# Fitting a minibinder to Immunity protein 8, edit by edit

A phenylalanine sits in a loop near the tail of Immunity protein 8 from Amycolatopsis, a greasy ring flanked by acidic side chains. It formed part of the site for a 91-residue helical minibinder, which a script edited step by step, always working from the best design so far, the current lead. Every structure and binding effect here was computed, and none was measured.

The target, which may be one domain of the full protein: MKPKVRYFDAVDADLDDFSPEDPEDFWVPIQVIVGPADDAKAEELIQFTVCTPKALQAAVAREGFLMGRSLVIVDSADMVRIKEFITTEIEKIEAPTYAGVGVQLAWLGNFEFEDNAIS

The starting binder: HMTPEEREQSKKMKRGFLAYSAYLVARDWLLANPGSRKARRAYERAKALAKMGRAVAYEALMDFLEELRKEPEVRPRVARLIRKLEKVAAE

Predicted structure:
Amino acid sequence: MKPKVRYFDAVDADLDDFSPEDPEDFWVPIQVIVGPADDAKAEELIQFTVCTPKALQAAVAREGFLMGRSLVIVDSADMVRIKEFITTEIEKIEAPTYAGVGVQLAWLGNFEFEDNAIS
Amino acid sequence: HMTPEEREQSKKMKRGFLAYSAYLVARDWLLANPGSRKARRAYERAKALAKMGRAVAYEALMDFLEELRKEPEVRPRVARLIRKLEKVAAE
Repeated sequence: MKPKVRYFDAVDADLDDFSPEDPEDFWVPIQVIVGPADDAKAEELIQFTVCTPKALQAAVAREGFLMGRSLVIVDSADMVRIKEFITTEIEKIEAPTYAGVGVQLAWLGNFEFEDNAIS
Repeated sequence: HMTPEEREQSKKMKRGFLAYSAYLVARDWLLANPGSRKARRAYERAKALAKMGRAVAYEALMDFLEELRKEPEVRPRVARLIRKLEKVAAE
């Protein structure tokens, strides 16, 4: 079974016209809708953070440490190429069941729906 | 080339996505204001809408976003979501 990428969007950006003030310094969370290639009714949302090395350095300076999961580290603001990369990485996943696909997707990105800090 | 049914399913998918985006905005607002009852209510309502996924109605989501846009702390983020929702409705 294989996943298919269906849609990209971001809360705080317009990905169709992505023009950060500094193309070498941005930090943008994005969300990706993914589902089984053979079932258009099933879908799930995976979050990544797309960032540049400069933005990552600033984040580490603020936080001290980062685990680095769900990061897509890029050297340009070319959102078309960034989407192609993420699509390729997601769509090369294959497993005997869609639950197995989900395990591999969870390794790449964040499926969080509920926040530990609120419970 | 999408059929009318395929276009409608695409719009529902995008609405569900925007409901989840609204949930993230409300979550961040509550995290920044943990004692706010208003932020808590917004969070719970946004979570319920987001869990509907494709079943979320345009009017229910738009009404919630318009109410949420009145709050200064979240207004810029919510205004972007409203514009995106209107764009989806026009497709």

The binder's first helix lay across the target's strands at Tyr7, Ile33 and Leu45 and reached that ring, Phe113. Its second helix also met the target's tail, while its fourth faced an acidic stretch from the target's Asp9 to Asp16.

## 1. Lys14 to Gly

The binder's Lys14, in the first helix, rested against the target's Tyr7. The glycine variant came with a predicted loss of affinity.

Gly14 made no lasting contact, and the binder's Arg54 lost a hydrogen bond to the backbone of the target's Ala40. Lysine's long carbon chain can cover an aromatic ring, so removing it probably left Tyr7 more exposed. Glycine also tends to loosen helices.

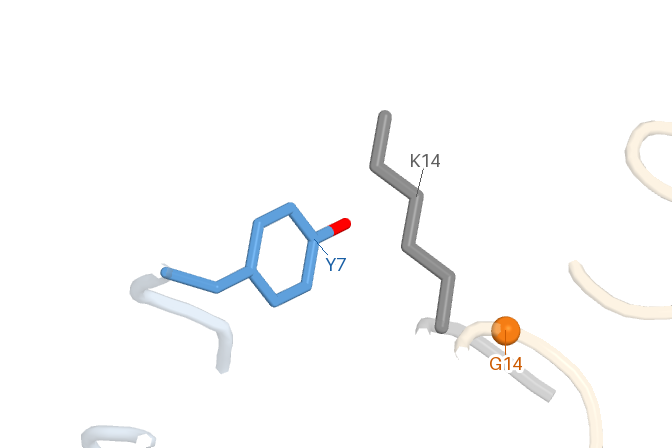
Binder Lys14 to Gly beside target Tyr7, with the old side chain in gray, the new one in orange and target residues in blue. Each close-up shows one of several predicted models, with close polar atoms joined by dashes; the discussion ignores those that don't recur across predictions.

## 2. Arg77 to Val

Arg77, in the binder's fourth helix, formed a salt bridge with the target's Asp12. After the change to valine, the binder was predicted to lose a great deal of affinity.

The model could not place this variant on the target with confidence, so its contacts are unknown. Valine has neither the reach nor the charge to pair with aspartate, a plausible cause.

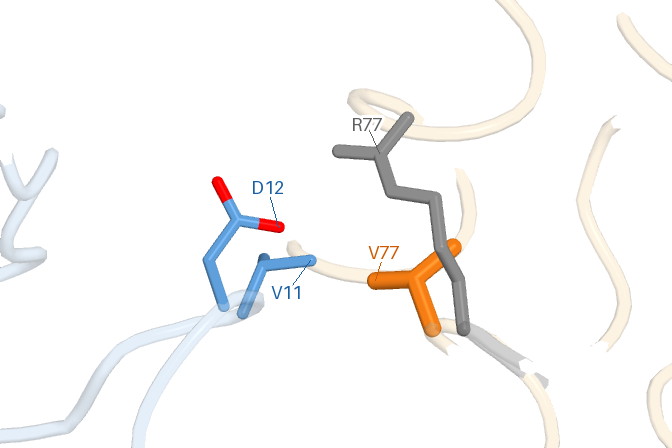
Binder Arg77 to Val, with target Val11 and Asp12.

## 3. Tyr23 to Ser and Lys51 to Glu

The binder's Tyr23, in the first helix, and Lys51, in the second, both leaned on the target's Phe113. According to the structural model, the pair of edits increased binding, and this design became the current lead.

Neither new residue held a steady contact. The binder's Tyr20 also left Phe113, its Arg27 lost a salt bridge to the target's Asp115, and its Arg54 stopped nestling against the target's Glu43. These losses do not explain the gain, and this step cannot credit either edit separately.

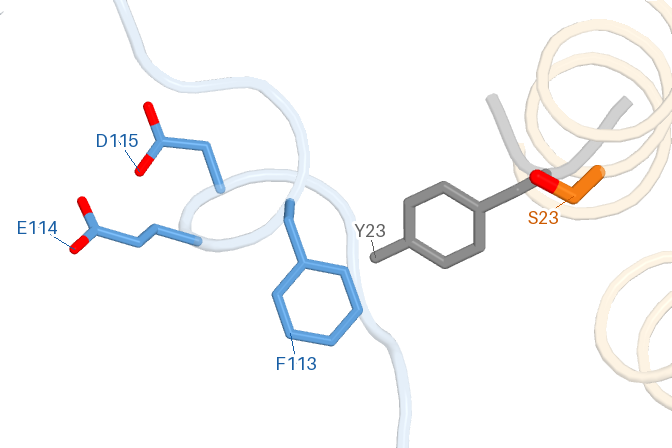
Binder Tyr23 to Ser, with target Phe113, Glu114 and Asp115.

## 4. Lys84 to Arg

Lys84, in the binder's fourth helix, formed a salt bridge with the target's Asp9, touched Asp14 and hydrogen-bonded to the backbone of Ala10 and Ala13. The bottom line on arginine was much poorer predicted binding.

Arg84 kept the salt bridge but lost the backbone bonds, and the binder's Arg80 and Arg83 both let go of the target's Asp14. Lysine's compact amino tip seems to fit this loop in a way that arginine's broad, flat end does not.

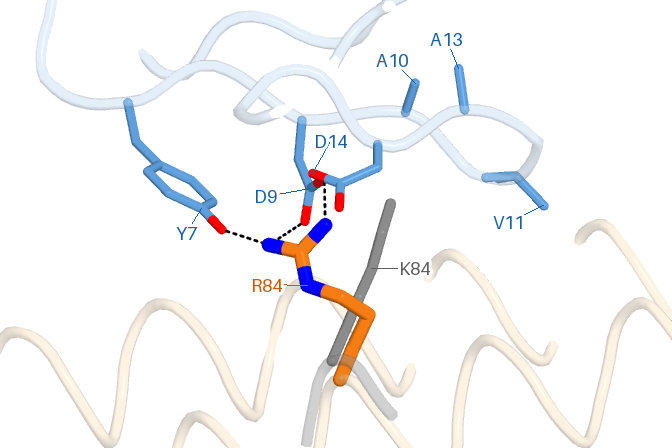
Binder Lys84 to Arg, with target Asp9, Ala10, Ala13 and Asp14.

## 5. Leu24 to Asp

In the current lead, the first helix's Leu24 lay against the target's Asn116. With aspartate there, the modelled interface became weaker.

Asp24 only grazed the target's Val11. The edit likely gave up useful nonpolar surface while bringing negative charge toward an already acidic site.

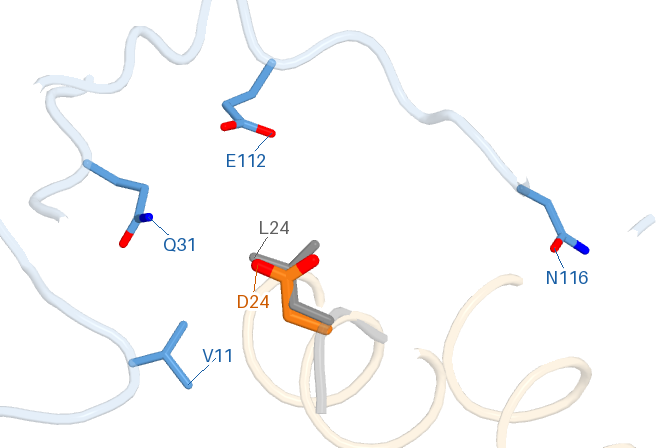
Binder Leu24 to Asp, with target Val11, Glu112 and Asn116.

## 6. Tyr20 to Ile and Leu30 to Ile

Both positions are in the binder's first helix. Tyr20 sat against the target's Leu45 and Glu112, hydrogen-bonding to the latter, while Leu30 just brushed the target's Ile118. Predicted affinity for the double variant went down.

Ile20 only skimmed the target's Leu45 and Asn116, and Ile30 had no stable partner, although the binder's Leu24 picked up the target's Phe113. Losing tyrosine's ring and hydroxyl is a plausible cause, but the edits were not separated.

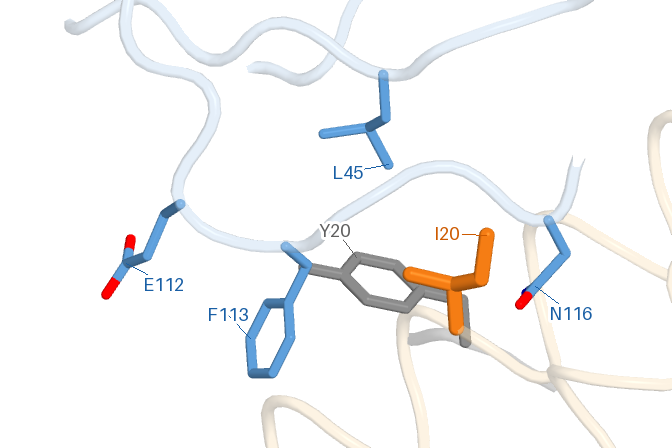
Binder Tyr20 to Ile, with target Leu45, Glu112, Phe113 and Asn116.

## 7. Arg80 to Tyr

Arg80, in the binder's fourth helix, ran along the target's Asp12 and Ala13 and formed a salt bridge with Asp14. The tyrosine variant brought a large predicted loss of affinity.

Tyr80 covered the target's Val11, Asp12 and Ala13, but offered no charge to Asp14. The binder's Arg83 lost that aspartate too, while its Lys84 and Tyr20 lost hydrogen bonds to the target's Ala13 and Glu112, respectively. Covering the loop apparently could not replace pairing with its charge.

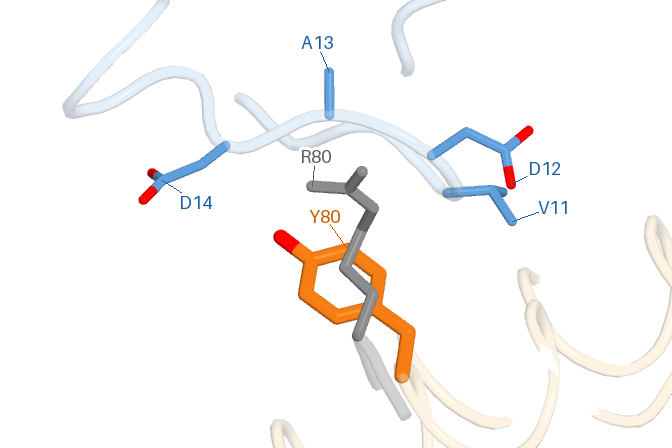
Binder Arg80 to Tyr, with target Val11, Asp12, Ala13 and Asp14.

## 8. Arg40 to Ser and Arg80 to Lys

Arg40, in the binder's second helix, hydrogen-bonded to the backbone of the target's Ser119, and Arg80 paired with the target's Asp14. After both edits, the binder was expected to bind far more weakly than the current lead.

Ser40 fell out of contact. Lys80 settled against the target's Asp12 and bonded to its backbone, leaving Asp14, as did the binder's Arg83 and Lys84. Positive charge alone may not suffice at position 80, though the loss of Arg40 could share the blame.

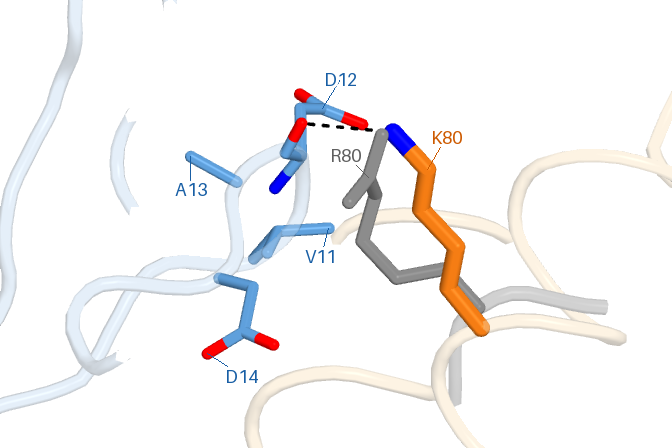
Binder Arg80 to Lys, with target Asp12, Ala13 and Asp14.

## 9. Arg77 to Lys

This edit kept a positive charge where the binder's Arg77 paired with the target's Asp12. According to the structural model, it decreased binding sharply.

Lys77 still formed the salt bridge, so the contacts do not account for the drop. With valine also faring badly, the position may need arginine's particular reach and its ability to engage both oxygens of a carboxylate.

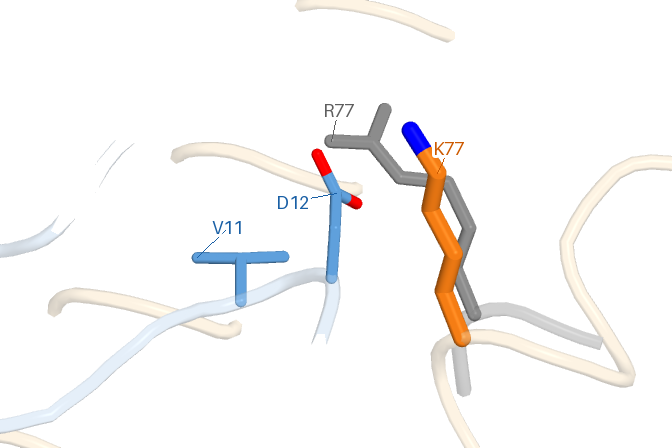
Binder Arg77 to Lys, with target Val11 and Asp12.

## 10. Arg54 to Leu

Arg54, in a binder loop, formed a salt bridge with the target's Glu43 but also sat near the like charge of the target's Arg6. On balance, leucine gave poorer predicted binding.

Leu54 made only glancing contact with Glu43. The salt bridge was presumably worth more than any relief from repulsion.

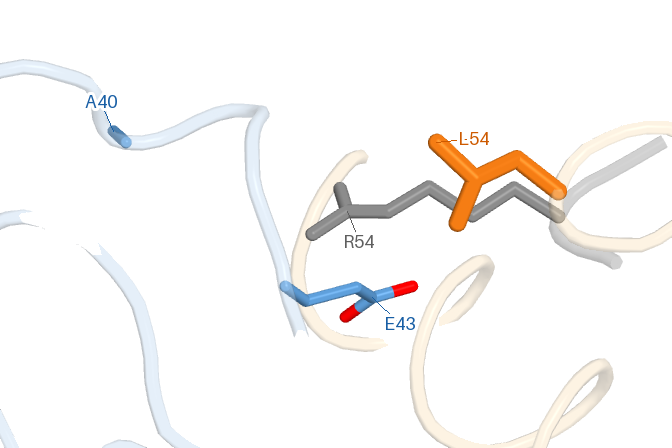
Binder Arg54 to Leu, with target Ala40 and Glu43.

## 11. Ala89 to Lys

Ala89, near the end of the binder's fourth helix, had no regular contact with the target. Under this edit, the computed interface became neither clearly stronger nor weaker, and the current lead stayed.

Lys89 found no partner either. Extra positive charge seems to do little when it is out of reach of the target's acids.

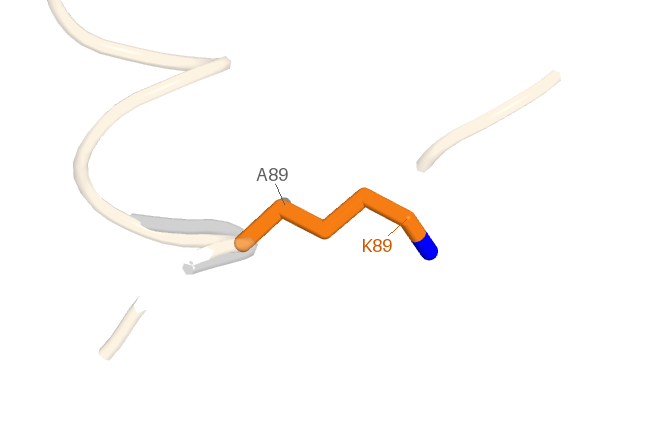
Binder Ala89 to Lys, with no target residue close enough to draw.

## 12. Ser21 to Tyr

Ser21, in the binder's first helix, lightly touched the target's Val11. Predicted affinity for the tyrosine variant fell.

Tyr21 hydrogen-bonded to the target's Asp9 and pressed against Val11 and Gln31, but the whole binder shifted. Despite some new contacts elsewhere, its Met13 came off the target's Tyr7 and Ile33, and its Phe17 came off Asp9. The ring was probably too bulky to fit without displacing the helix.

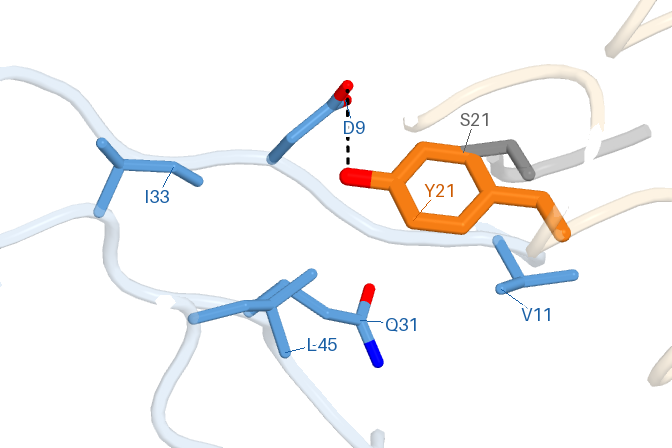
Binder Ser21 to Tyr, with target Asp9, Val11 and Gln31.

## 13. Leu18 to Met and Tyr20 to Glu

In the binder's first helix, Leu18 grazed the target's Asp9, while Tyr20 engaged the target's Leu45 and Glu112. This variant showed a predicted loss of affinity.

Met18 stayed at the fringe, near the target's Tyr7 and Asp9, and Glu20 held no contact. The binder's Met13 and Leu30 gained the target's Arg6 and Ile118, respectively. Glutamate is a poor match for a leucine and another glutamate, so position 20 is the likelier cause, though again it was not changed alone.

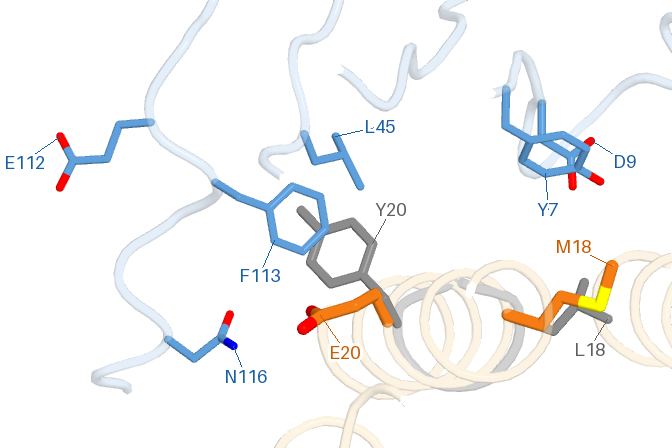
Binder Tyr20 to Glu and Leu18 to Met, with target Tyr7, Asp9, Leu45 and Glu112.

## 14. Phe17 to Val

Phe17, in the binder's first helix, spread across the target's Tyr7, Asp9, Gln31, Ile33 and Leu45. After the change to valine, the binder was predicted to gain affinity, and it became the current lead.

Val17 kept all those partners except Gln31. The binder's Tyr20 traded its hydrogen bond to the target's Glu112 for one to Gln47 and regained Phe113, while the binder's Lys84 slipped off the target's Asp14. A smaller hydrophobic side chain may have let the helix seat better while still covering the strands.

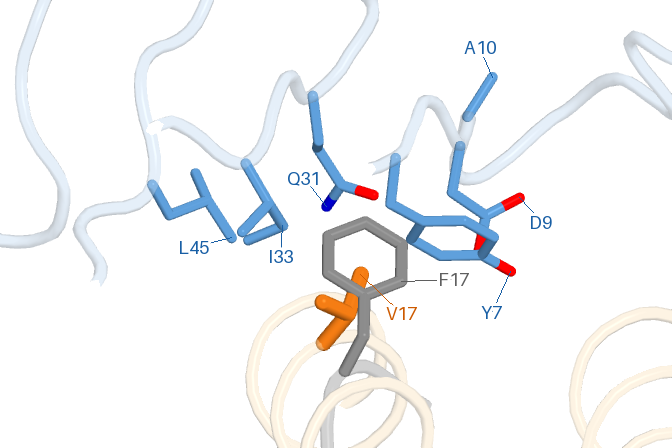
Binder Phe17 to Val, with target Tyr7, Asp9, Gln31, Ile33 and Leu45.

## 15. Arg80 to Glu

This edit reversed the charge of the binder's Arg80, which lay along the target's Asp12 and Ala13 and paired with Asp14. According to the structural model, binding decreased greatly.

Glu80 had no steady partner, probably because the aspartates repelled it. Contacts changed farther away too: the binder's Val17 left the target's Leu45 and its Ser21 lost a hydrogen bond to the target's Gln31, although its Tyr20 and Lys47 found new contacts.

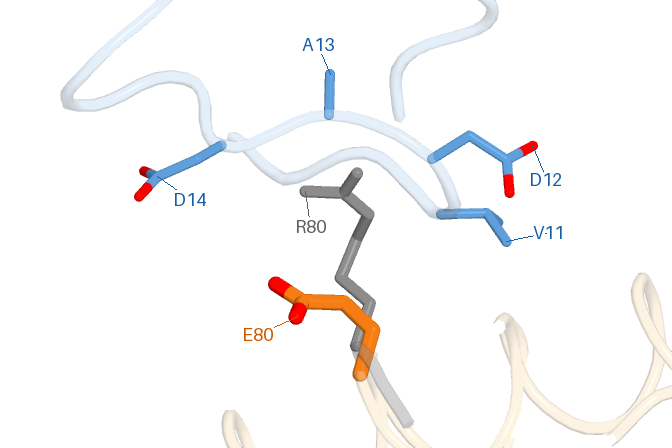
Binder Arg80 to Glu, with target Asp12, Ala13 and Asp14.

## 16. Arg80 to Glu and Lys84 to Arg

The binder's Arg80 held the target's Asp14, and its Lys84 held the target's Asp9 and the loop backbone. The bottom line on changing both was far poorer predicted binding.

Glu80 again lacked a partner. Arg84 bonded to the backbone of the target's Ala10, Val11 and Ala13, but lost the Asp9 salt bridge. Here and in step 4, arginine managed only part of lysine's job, and each edit had already fared badly alone.

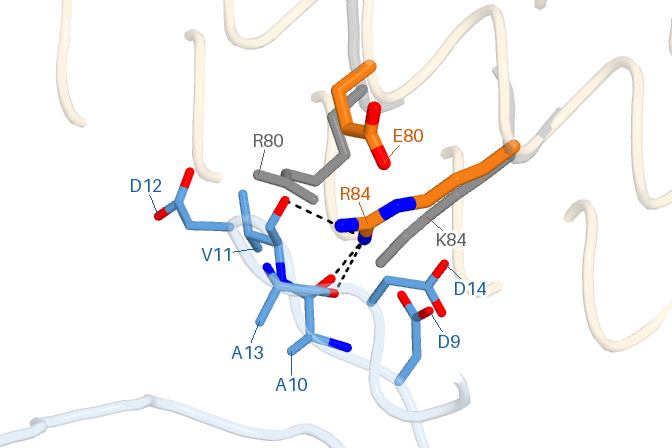
Binder Lys84 to Arg and Arg80 to Glu, with the target stretch from Asp9 to Asp14.

## 17. Lys14 to Tyr and Lys84 to His

The binder's Lys14 lay on the target's Tyr7, while its Lys84 gripped the target's Asp9 and the backbone of Ala10 and Ala13. Under these edits, the interface was predicted to become much weaker.

No reliable placement of the binder emerged, leaving no contacts to interpret. Histidine is shorter than lysine and mostly neutral, so it probably could not fill the role at position 84, but Tyr14 may also have contributed.

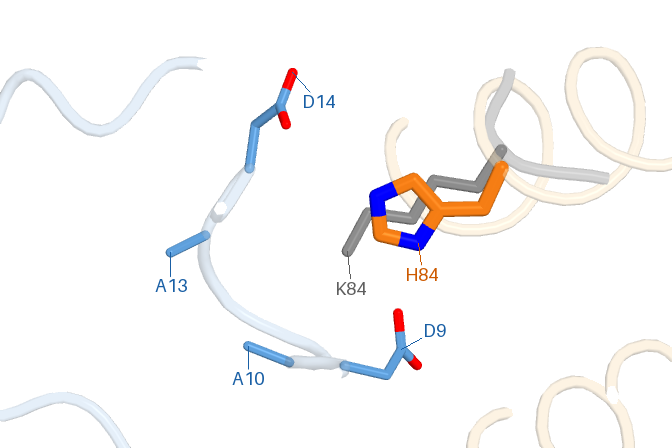
Binder Lys84 to His, with target Asp9, Ala10, Ala13 and Asp14.

## 18. Ser23 to Tyr

The binder's Ser23, introduced in step 3, had no lasting contact with the target. Predicted affinity for the variant with tyrosine restored went up, and it became the current lead.

Tyr23 again met the target's Phe113, and the binder's Ser21 closed in on the target's Val11. The binder's Arg54 was no longer close to the target's Arg6, while its Tyr43 lost a hydrogen bond to the target's Asn116. Contact between the rings likely helped. This hints that Glu51 drove the gain in step 3, although position 17 had changed in between.

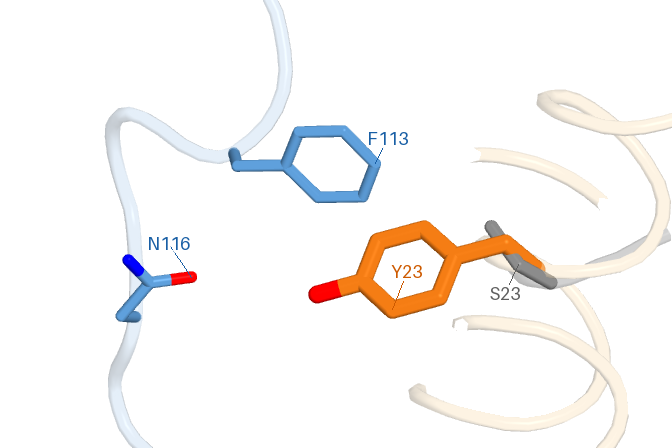
Binder Ser23 to Tyr, with target Phe113 and Asn116.

## What this target wants

The best design was the one from step 18. It differed from the start only by Phe17 to Val and Lys51 to Glu, yet its predicted binding was far better and its interface was confidently modelled.

The final binder: HMTPEEREQSKKMKRGVLAYSAYLVARDWLLANPGSRKARRAYERAKALAEMGRAVAYEALMDFLEELRKEPEVRPRVARLIRKLEKVAAE

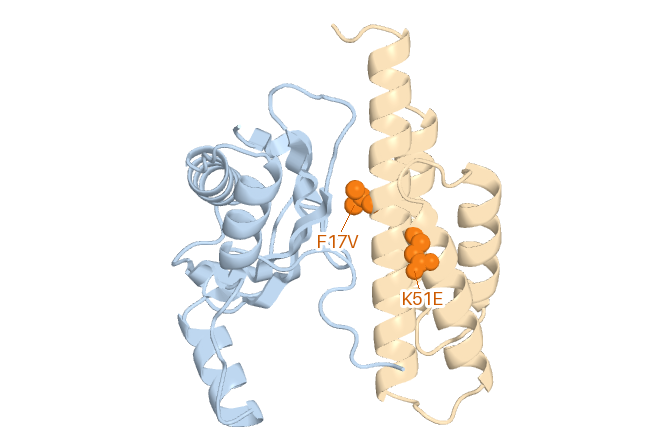
The final complex, with the target in pale blue, the binder in pale orange and side chains that differ from the start as orange spheres.

The predictions favored specific basic residues on the binder's fourth helix: Arg77 for the target's Asp12, Arg80 for its Asp14, and Lys84 for its Asp9 and the adjoining backbone. Every variant that altered one of these was predicted to bind far more weakly, even when the charge was kept. The binder's Arg54 added a useful salt bridge to the target's Glu43.

Across the target's strands, the predictions favored a compact hydrophobic residue at binder position 17, a long side chain such as Lys14 over the target's Tyr7, and a small one at position 21. Toward the target's tail, they favored Tyr23 against Phe113 and a nonpolar Leu24. They also supported Tyr20 and Glu51 beside Phe113, though neither was tested alone.

The changes to avoid, by these predictions, were acids at binder positions 24 and 80 and probably 20, bulk at 21, and any assumption that lysine and arginine are interchangeable along the target's acidic loop.